Minibinder mutations against a bacterial DUF4124 domain-containing protein

The starting design was a helical minibinder of 73 residues, modelled with its second and third helices lying against a helical stretch of a bacterial DUF4124 domain-containing protein.

Target sequence: MRYLSLLFFGAFSAQATVYKCDTNGVVEFSQFPCADNAEALDMRPVGTALSGTPGEFRQQVDAVKRRSRFVEFQIAKLEQERTQAVDELKSEQYKLRRSFPRAEELTAIAQKIERTEQRYAERISTERATLRGLQAQVVTLERQYAQTSN

Starting design: PSMAELRRMRAQVIQAARDGNRQRLADLMDELIDDMFEVFREQRRSGGRNAREIQELIDEILSIYQIADAALQ

The two are predicted to dock like this:
């Protein structure tokens, strides 16, 4: 019995290292360090040290899913903030148009709206990439568990 | 959720962290996420009328969640 358990743990070492790379808000997953800020995802402790029981595996998966739900919440918060900021600027633009504006003033407020929308779009894109990474991590954990269970 | 309910939730999170009760912290974090999506649904229904109050609720839920997350560290 004890020797069988030791052989079971030995099988976990076959997993390849995965790196998370974030380049200008674009997230990529690679078997190689693909950027200076490459973050090695440590799959072995989650799958290797704890995959002996279904309860321990489920706790690990639940933790990643919970973080995924939190990132979904962060995206929703950013979308709400974007709407508020843009609506305020559009209100300012409306008032400006009614006050005989100079062409430069109209251009400036239009550019401010565009920059504001772009800043939020970049932040939201980053969080959506994080969400995709967490969802991929769940798939990886589930696959590791199936491999160690036969 | 109300601010009073969130104050009670904060106390529960702090006590669970002091007790080292990891399952309780995880359960409270799931409840906080559920509360947050409920707040967003209310914001959409209200058409933005209660924006200040809704923002305060969102900020409080985030603060409590971060305490629980740090404790689960």
């Amino acid at each position: 019995m004890r020797y069988l358990s030791l052989l079971f743990f030995g099988a976990f070492s076959a997993q390849a290292t995965v790196y998370k790379c974030d380049t200008n808000g674009v997230v990529e997953f690679s078997q190689f360090p693909c950027a200076d800020n490459a973050e090695a995802l440590d799959m072995r402790p989650v799958g290797t040290a704890l995959s002996g029981t279904p309860g321990e595996f489920r706790q690990q998966v639940d933790a990643v899913k919970r973080r995924s739900r939190f990132v979904e919440f962060q995206i929703a918060k950013l979308e709400q903030e974007r709407t508020q900021a843009v609506d305020e600027l559009k209100s300012e633009q409306y008032k400006l148009r009614r006050s005989f504006p100079r062409a430069e003033e109209l251009t400036a407020i239009a550019q401010k709206i565009e920059r504001t929308e772009q800043r939020y779009a970049e932040r939201i894109s980053t969080e959506r990439a994080t969400l995709r990474g967490l969802q991929a991590q769940v798939v990886t954990l589930e696959r590791q568990y199936a491999q160690t269970s036969n | 959720p109300s601010m009073a309910e969130l104050r009670r939730m904060r106390a529960q999170v702090i006590q669970a962290a002091r007790d080292g009760n990891r399952q309780r912290l995880a359960d409270l974090m799931d409840e906080l996420i559920d509360d947050m999506f409920e707040v967003f649904r209310e914001q959409r229904r209200s058409g933005g009328r209660n924006a200040r109050e809704i923002q305060e609720l969102i900020d409080e839920i985030l603060s409590i969640y971060q305490i629980a997350d740090a404790a689960l560290q």

On the binder's second helix, Asp30 and Asp34 formed salt bridges with target Arg66 and Arg69, respectively, and Met29 and Ile33 leaned on those same arginines. Further along, binder Phe37 met target Glu72, Met36 met target Phe73, Phe40 covered target Phe73, Ala76 and Lys77, and Gln43 reached target Gln80. From the third helix, binder Ile58, Leu62 and Tyr65 together lay over target Phe70, Phe73 and Lys77.

All structures and binding changes here came from a model's prediction of each variant's interface, and none was measured. Each trial mutated the incumbent, the best design up to that point, and was compared with it.

Trial 1, Y65F+A68V, gave a poorer predicted binder. Both positions lay on the binder's third helix, where Tyr65 had rested against target Phe70 and Ala68 had no stable partner. The variant could not be placed with confidence, and the lost hydroxyl and the added branched side chain could not be judged separately.

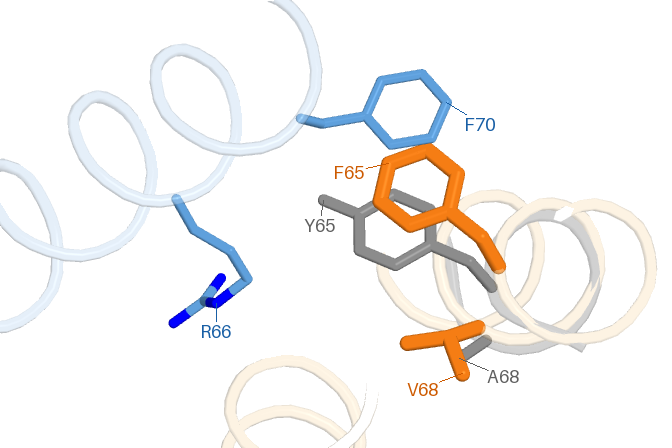
Y65F+A68V near target Arg66 and Phe70, with old side chains gray, new ones orange and target residues blue. Throughout, dashed lines are the polar contacts of just the one model drawn; some don't hold up in repeat predictions, and the text doesn't count them.

In trial 2, F40N+L62Q was a poorer predicted binder. Binder Phe40 and Leu62 had both covered target Phe73 and Lys77, and with polar amides in their place no reliable pose emerged. Losing nonpolar cover from both helices at once was a plausible cause.

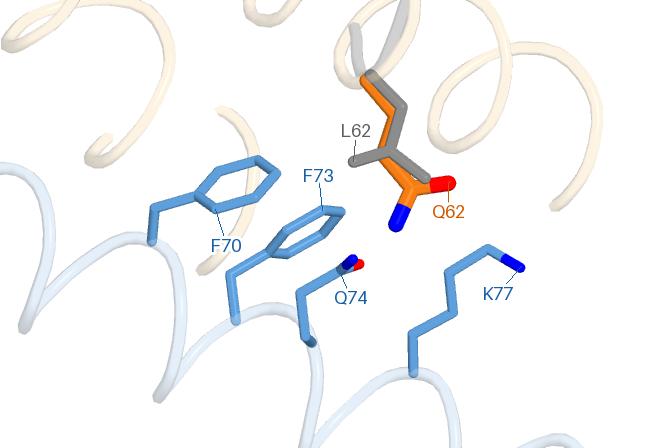
L62Q with target Phe70, Phe73, Gln74 and Lys77.

F40V, in trial 3, was about as good a predicted binder as the incumbent. Valine kept contact with target Phe73 and Ala76 but fell short of Lys77, and binder Ile58 lost touch with Phe73. A smaller hydrophobic residue apparently sufficed here. The starting design stayed in place.

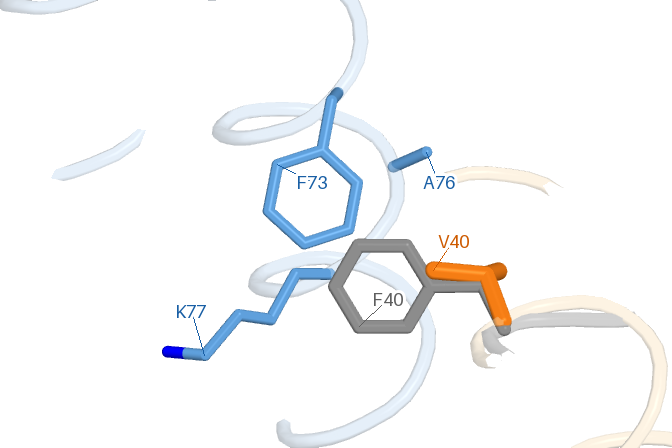
F40V with target Phe73, Ala76 and Lys77.

Trial 4 introduced I33L and produced a better predicted binder. On the second helix, isoleucine had touched only target Arg69, whereas leucine also reached Arg66 and Phe70. Leucine branches farther from the backbone, which probably let it fit between the aromatic ring and the nonpolar stems of the arginines. Binder Phe37 also gained contact with target Phe73, and binder Gln43 formed a hydrogen bond to target Gln80. This variant became the incumbent.

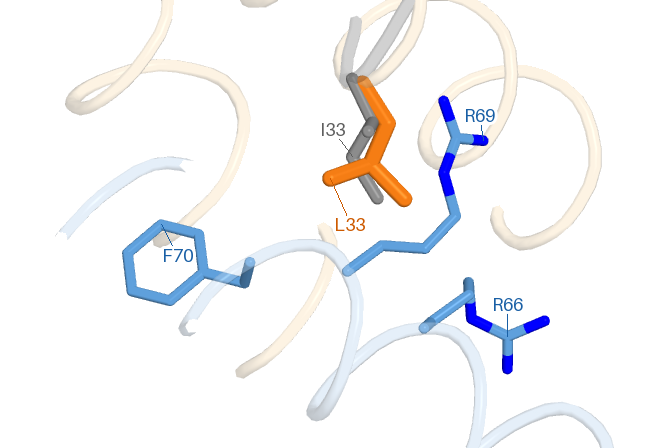
I33L with target Arg66, Arg69 and Phe70.

With L33I+L62F, trial 5 yielded a poorer predicted binder. The pose moved, and the restored isoleucine touched target Arg66 and Arg69 but missed Phe70. Binder Phe62 met Phe70, as leucine had. The reversal at position 33 likely contributed, given trial 4.

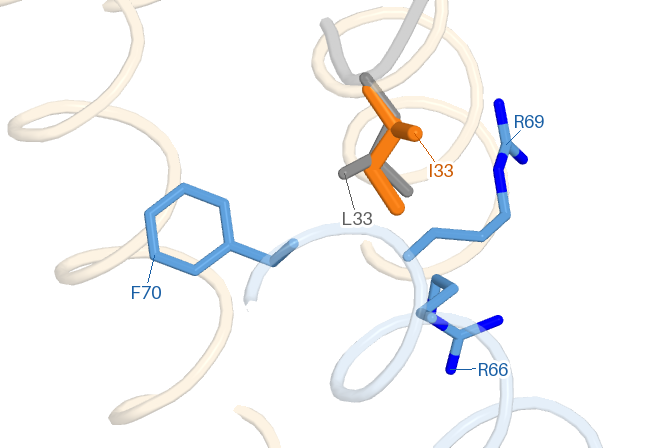
L33I with target Arg66, Arg69 and Phe70.

Trial 6 took L62F alone, and it too was a poorer predicted binder. The ring touched target Phe73 as well as Phe70, and binder Asp30 gained a salt bridge to target Arg66, but the binder changed position. The extra contacts did not explain the result; perhaps the bulkier, stiffer side chain forced a less favorable fit.

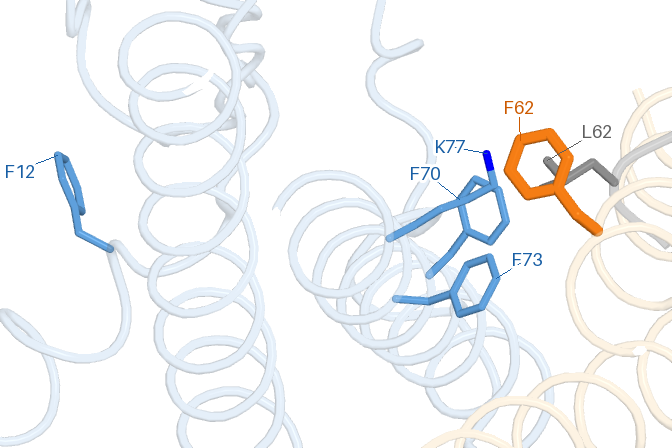
L62F with target Phe12, Phe70, Phe73 and Lys77.

L33I+A70G made trial 7 a poorer predicted binder. Position 33 again lost target Phe70, the pose shifted, and binder Gln43 gave up its hydrogen bond to target Gln80. Binder Ala70 had only grazed target Val18, and glycine had no lasting contact. Glycine can also loosen a helix, though its share was not isolated.

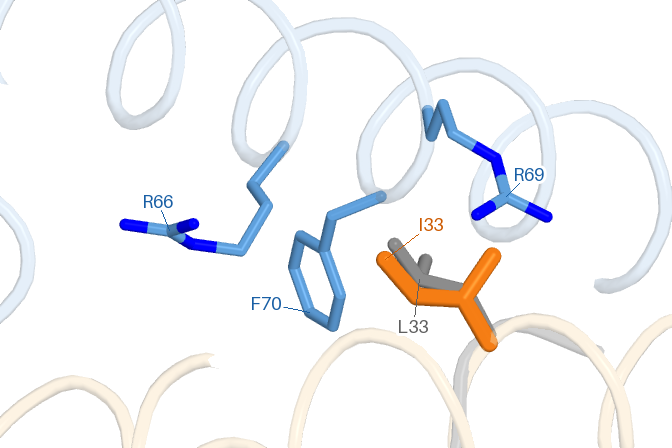
L33I with target Arg66, Arg69 and Phe70.

Trial 8, L33I+F40K, was likewise a poorer predicted binder. In an altered pose, binder Ile33 missed target Phe70, while Lys40 kept target Ala76 and Gln80 but lost Phe73. Binder Asp30 gained its salt bridge and Gln43 lost its hydrogen bond. Weaker cover of the target's aromatic rings may have been the cost.

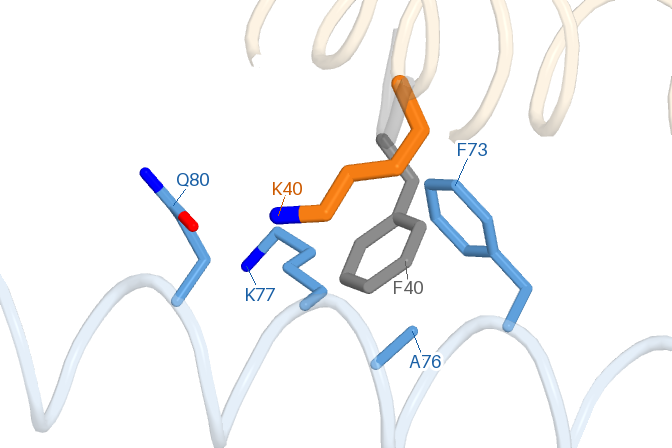
F40K with target Phe73, Ala76, Lys77 and Gln80.

In trial 9, A68I gave a poorer predicted binder. Neither side chain touched the target consistently, and the only contact gained was the salt bridge from binder Asp30 to target Arg66. The contacts left this unexplained, although isoleucine favors a helix less than alanine does.

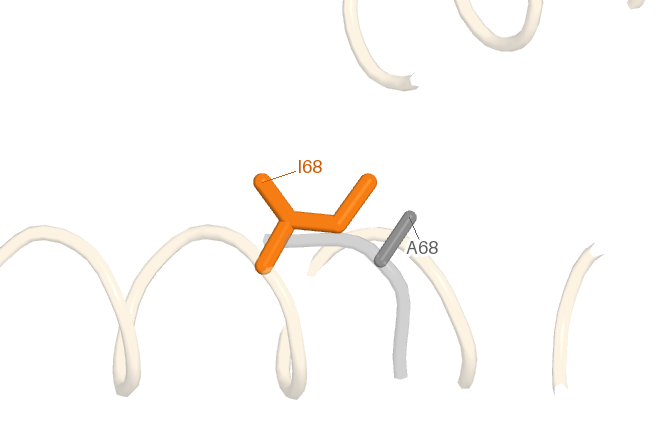
A68I, with no target residue near enough to draw.

F37M+Q66M, in trial 10, was a much poorer predicted binder. Binder Phe37 had lain against target Glu72 and Phe73, while binder Gln66, on the third helix, had brushed target Phe12, Ala16, Val18 and Met43. The double methionine variant had no dependable pose, so neither mutation could be singled out.

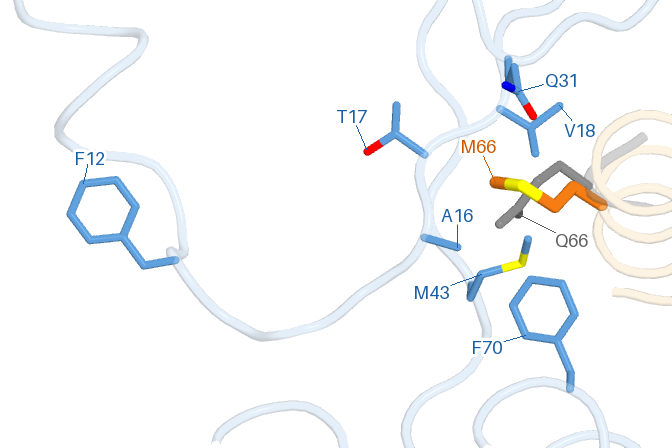
Q66M among target residues including Phe12, Ala16, Val18, Met43 and Phe70.

Trial 11 made the single mutation D34Y and gave a much poorer predicted binder. Binder Asp34 had paired with target Arg69, a salt bridge that a neutral tyrosine cannot make, and the model found no convincing placement. The lost charge may have mattered in this incumbent, where no other acid paired with that arginine.

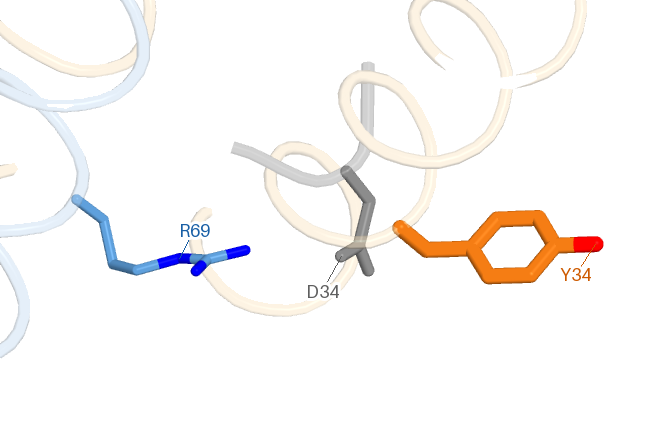
D34Y beside target Arg69.

D30Q+A70F in trial 12 was also a much poorer predicted binder. Binder Asp30 had lightly touched target Arg66 and Arg69, and binder Ala70 had skimmed target Val18. With an acid removed near the arginines and a large ring added late in the third helix, the pose became uncertain. Either change could have been responsible.

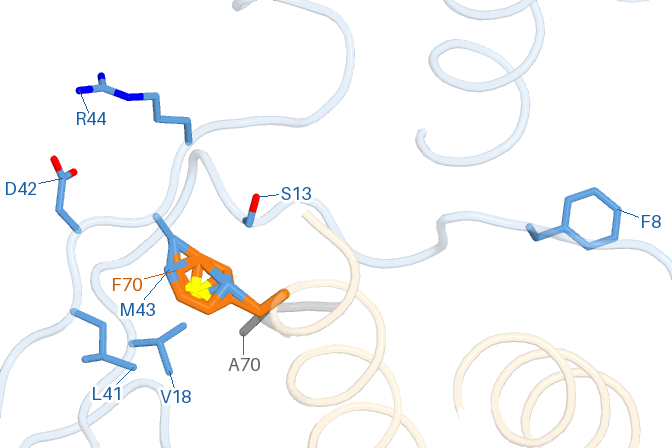
A70F among target residues including Phe8, Ser13, Val18 and Met43.

Trial 13, I67Y, was neither a better nor a poorer predicted binder. Binder Ile67 had made only a glancing contact with target Phe29, and tyrosine found no regular partner as the pose moved. This third-helix position seemed peripheral, and the incumbent was kept.

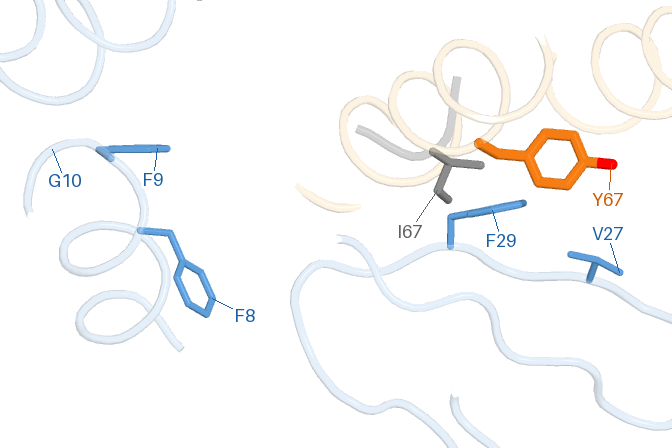
I67Y with target Phe8, Phe9, Gly10, Val27 and Phe29.

In trial 14, L33T+L62F gave a much poorer predicted binder. Binder Leu33 had spanned target Arg66, Arg69 and Phe70, and Leu62 had touched Phe70, but the variant could not be confidently positioned. L62F alone had cost less, suggesting that the short, polar threonine added to the loss.

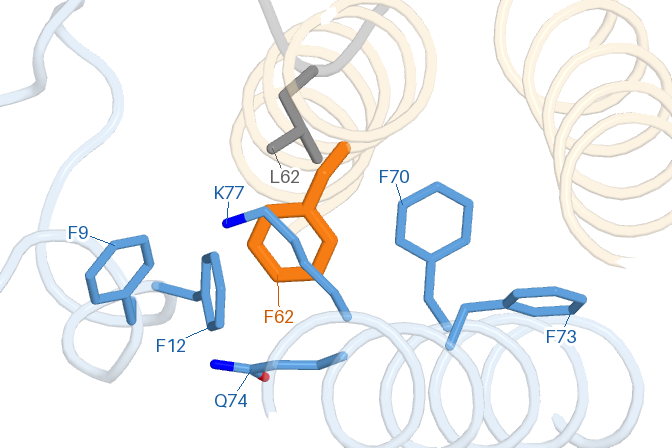
L62F with target residues including Phe70, Phe73, Gln74 and Lys77.

Trial 15 combined F37D+Y65M and produced a much better predicted binder. Binder Phe37 had sat against target Glu72 and Phe73; aspartate kept the Phe73 contact and formed a salt bridge with target Arg69. The flexible Met65 took over the tyrosine's contact with target Phe70.

The binder also settled into a new pose. Its Met29 gained target Phe70, its Leu33 gained Phe73, and its Asp30 paired with Arg66, while its Met36 left Phe70 and its Phe40 and Gln43 stopped pressing against Gln80. Better charge pairing and a closer fit around the rings were both plausible contributions, but neither mutation was tried alone. Both were carried into the new incumbent.

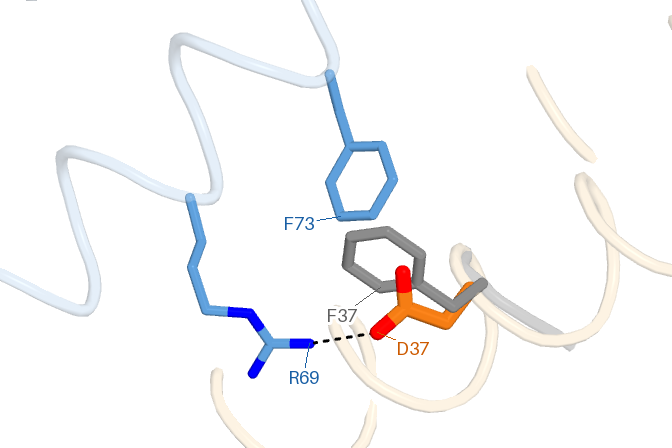
F37D with target Arg69 and Phe73.

D34W+M36L, in trial 16, was a comparable predicted binder. Binder Leu36 touched target Phe73 as methionine had, while Trp34 made no steady contact. Binder Leu33 lost target Phe70, and Leu62 moved from Phe73 to Phe70. The salt bridges from binder Asp34 and Asp37 to target Arg69 both vanished, so that pairing was evidently not essential in this background. The contacts did not explain the contrast with D34Y, and the incumbent stood.

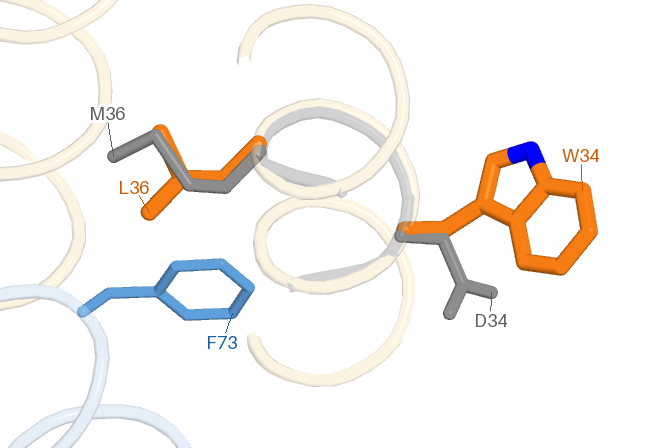
D34W+M36L with target Phe73.

Trial 17, M65Q, was a much poorer predicted binder. Glutamine still touched target Phe70, but the pose changed. Binder Asp30 lost its packing against target Arg66, Asp34 its salt bridge to Arg69, and Leu62 its contact with Phe73. New hydrogen bonds from binder Gln23 and Gln55 to target Gln59 and Glu81, and a contact between binder Leu32 and target Phe70, did not compensate. Glutamine is close to methionine in size, so its polar amide probably suited the aromatic surface less well.

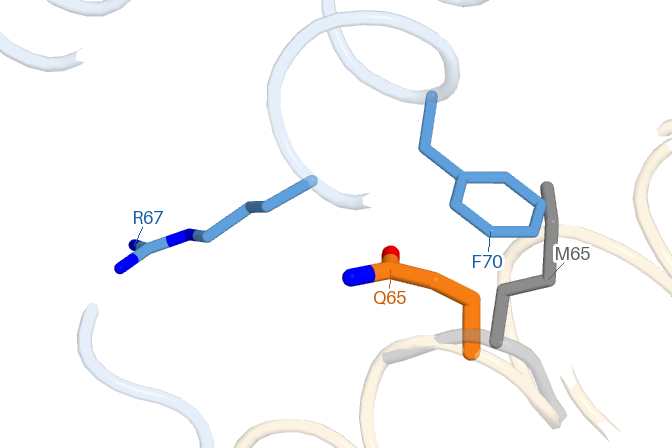
M65Q with target Arg67 and Phe70.

With L33Q+D69Y, trial 18 gave a much poorer predicted binder. Binder Leu33 had touched target Arg66, Arg69, Phe70 and Phe73, and binder Asp69 had paired with target Arg67 while resting on Phe70. Neither replacement held a stable contact, and in the displaced pose binder Met29, Asp30 and Asp34 also lost interactions. The hydrophobic and electrostatic losses could not be separated.

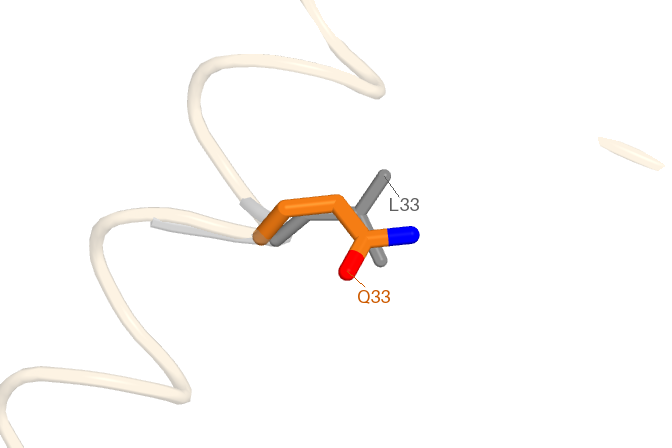
L33Q, with no target residue near enough to draw.

L33D, in trial 19, was a much poorer predicted binder. It put a short, charged side chain where leucine had met both target arginines and both rings, and no trustworthy pose remained. Despite the positive charges nearby, this position appeared to need a hydrophobic residue.

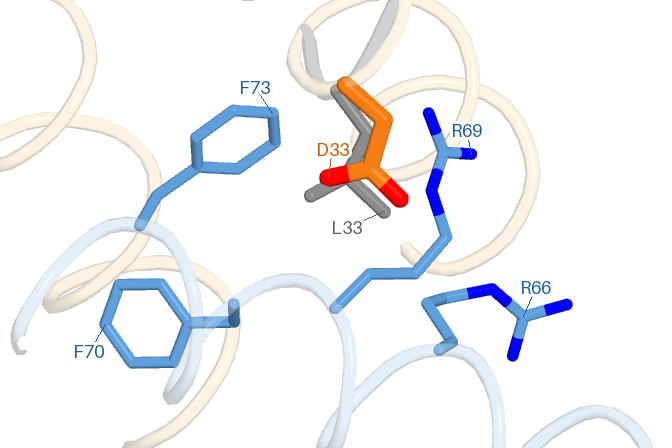
L33D with target Arg66, Arg69, Phe70 and Phe73.

The best design overall came from trial 15 and carried I33L+F37D+Y65M. It was a much better predicted binder than the start, with a confidently modelled interface.

Final design: PSMAELRRMRAQVIQAARDGNRQRLADLMDELLDDMDEVFREQRRSGGRNAREIQELIDEILSIMQIADAALQ

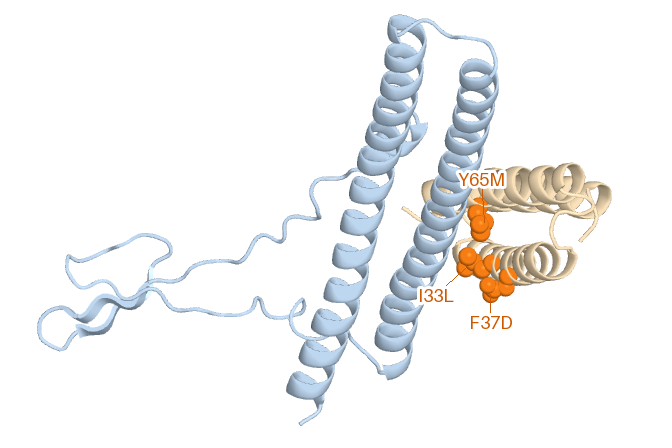
The final complex, with the target pale blue, the binder pale orange and side chains that differ from the start as orange spheres.

The predictions favored nonpolar cover over target Phe70 and Phe73, edged with acids facing the target's basic residues. The clearest preferences on the binder were leucine at 33, methionine over glutamine at 65, and leucine over phenylalanine at 62. Met29, Met36 and Phe40 completed the cover, with leucine tolerated at 36 in a double mutant and valine at 40 in the starting design. Around this patch, binder Asp30 paired with target Arg66, Asp34 and Asp37 with Arg69, Asp59 with Lys77, and Asp69 with Arg67, although individual salt bridges were no guarantee of a better prediction.

The predictions disfavored polar, charged or beta-branched residues at binder position 33, tyrosine at 34 and isoleucine at 68. Variants with polar or charged residues at 40 or 62, or with Ala70 replaced, also fared worse, but always alongside another mutation.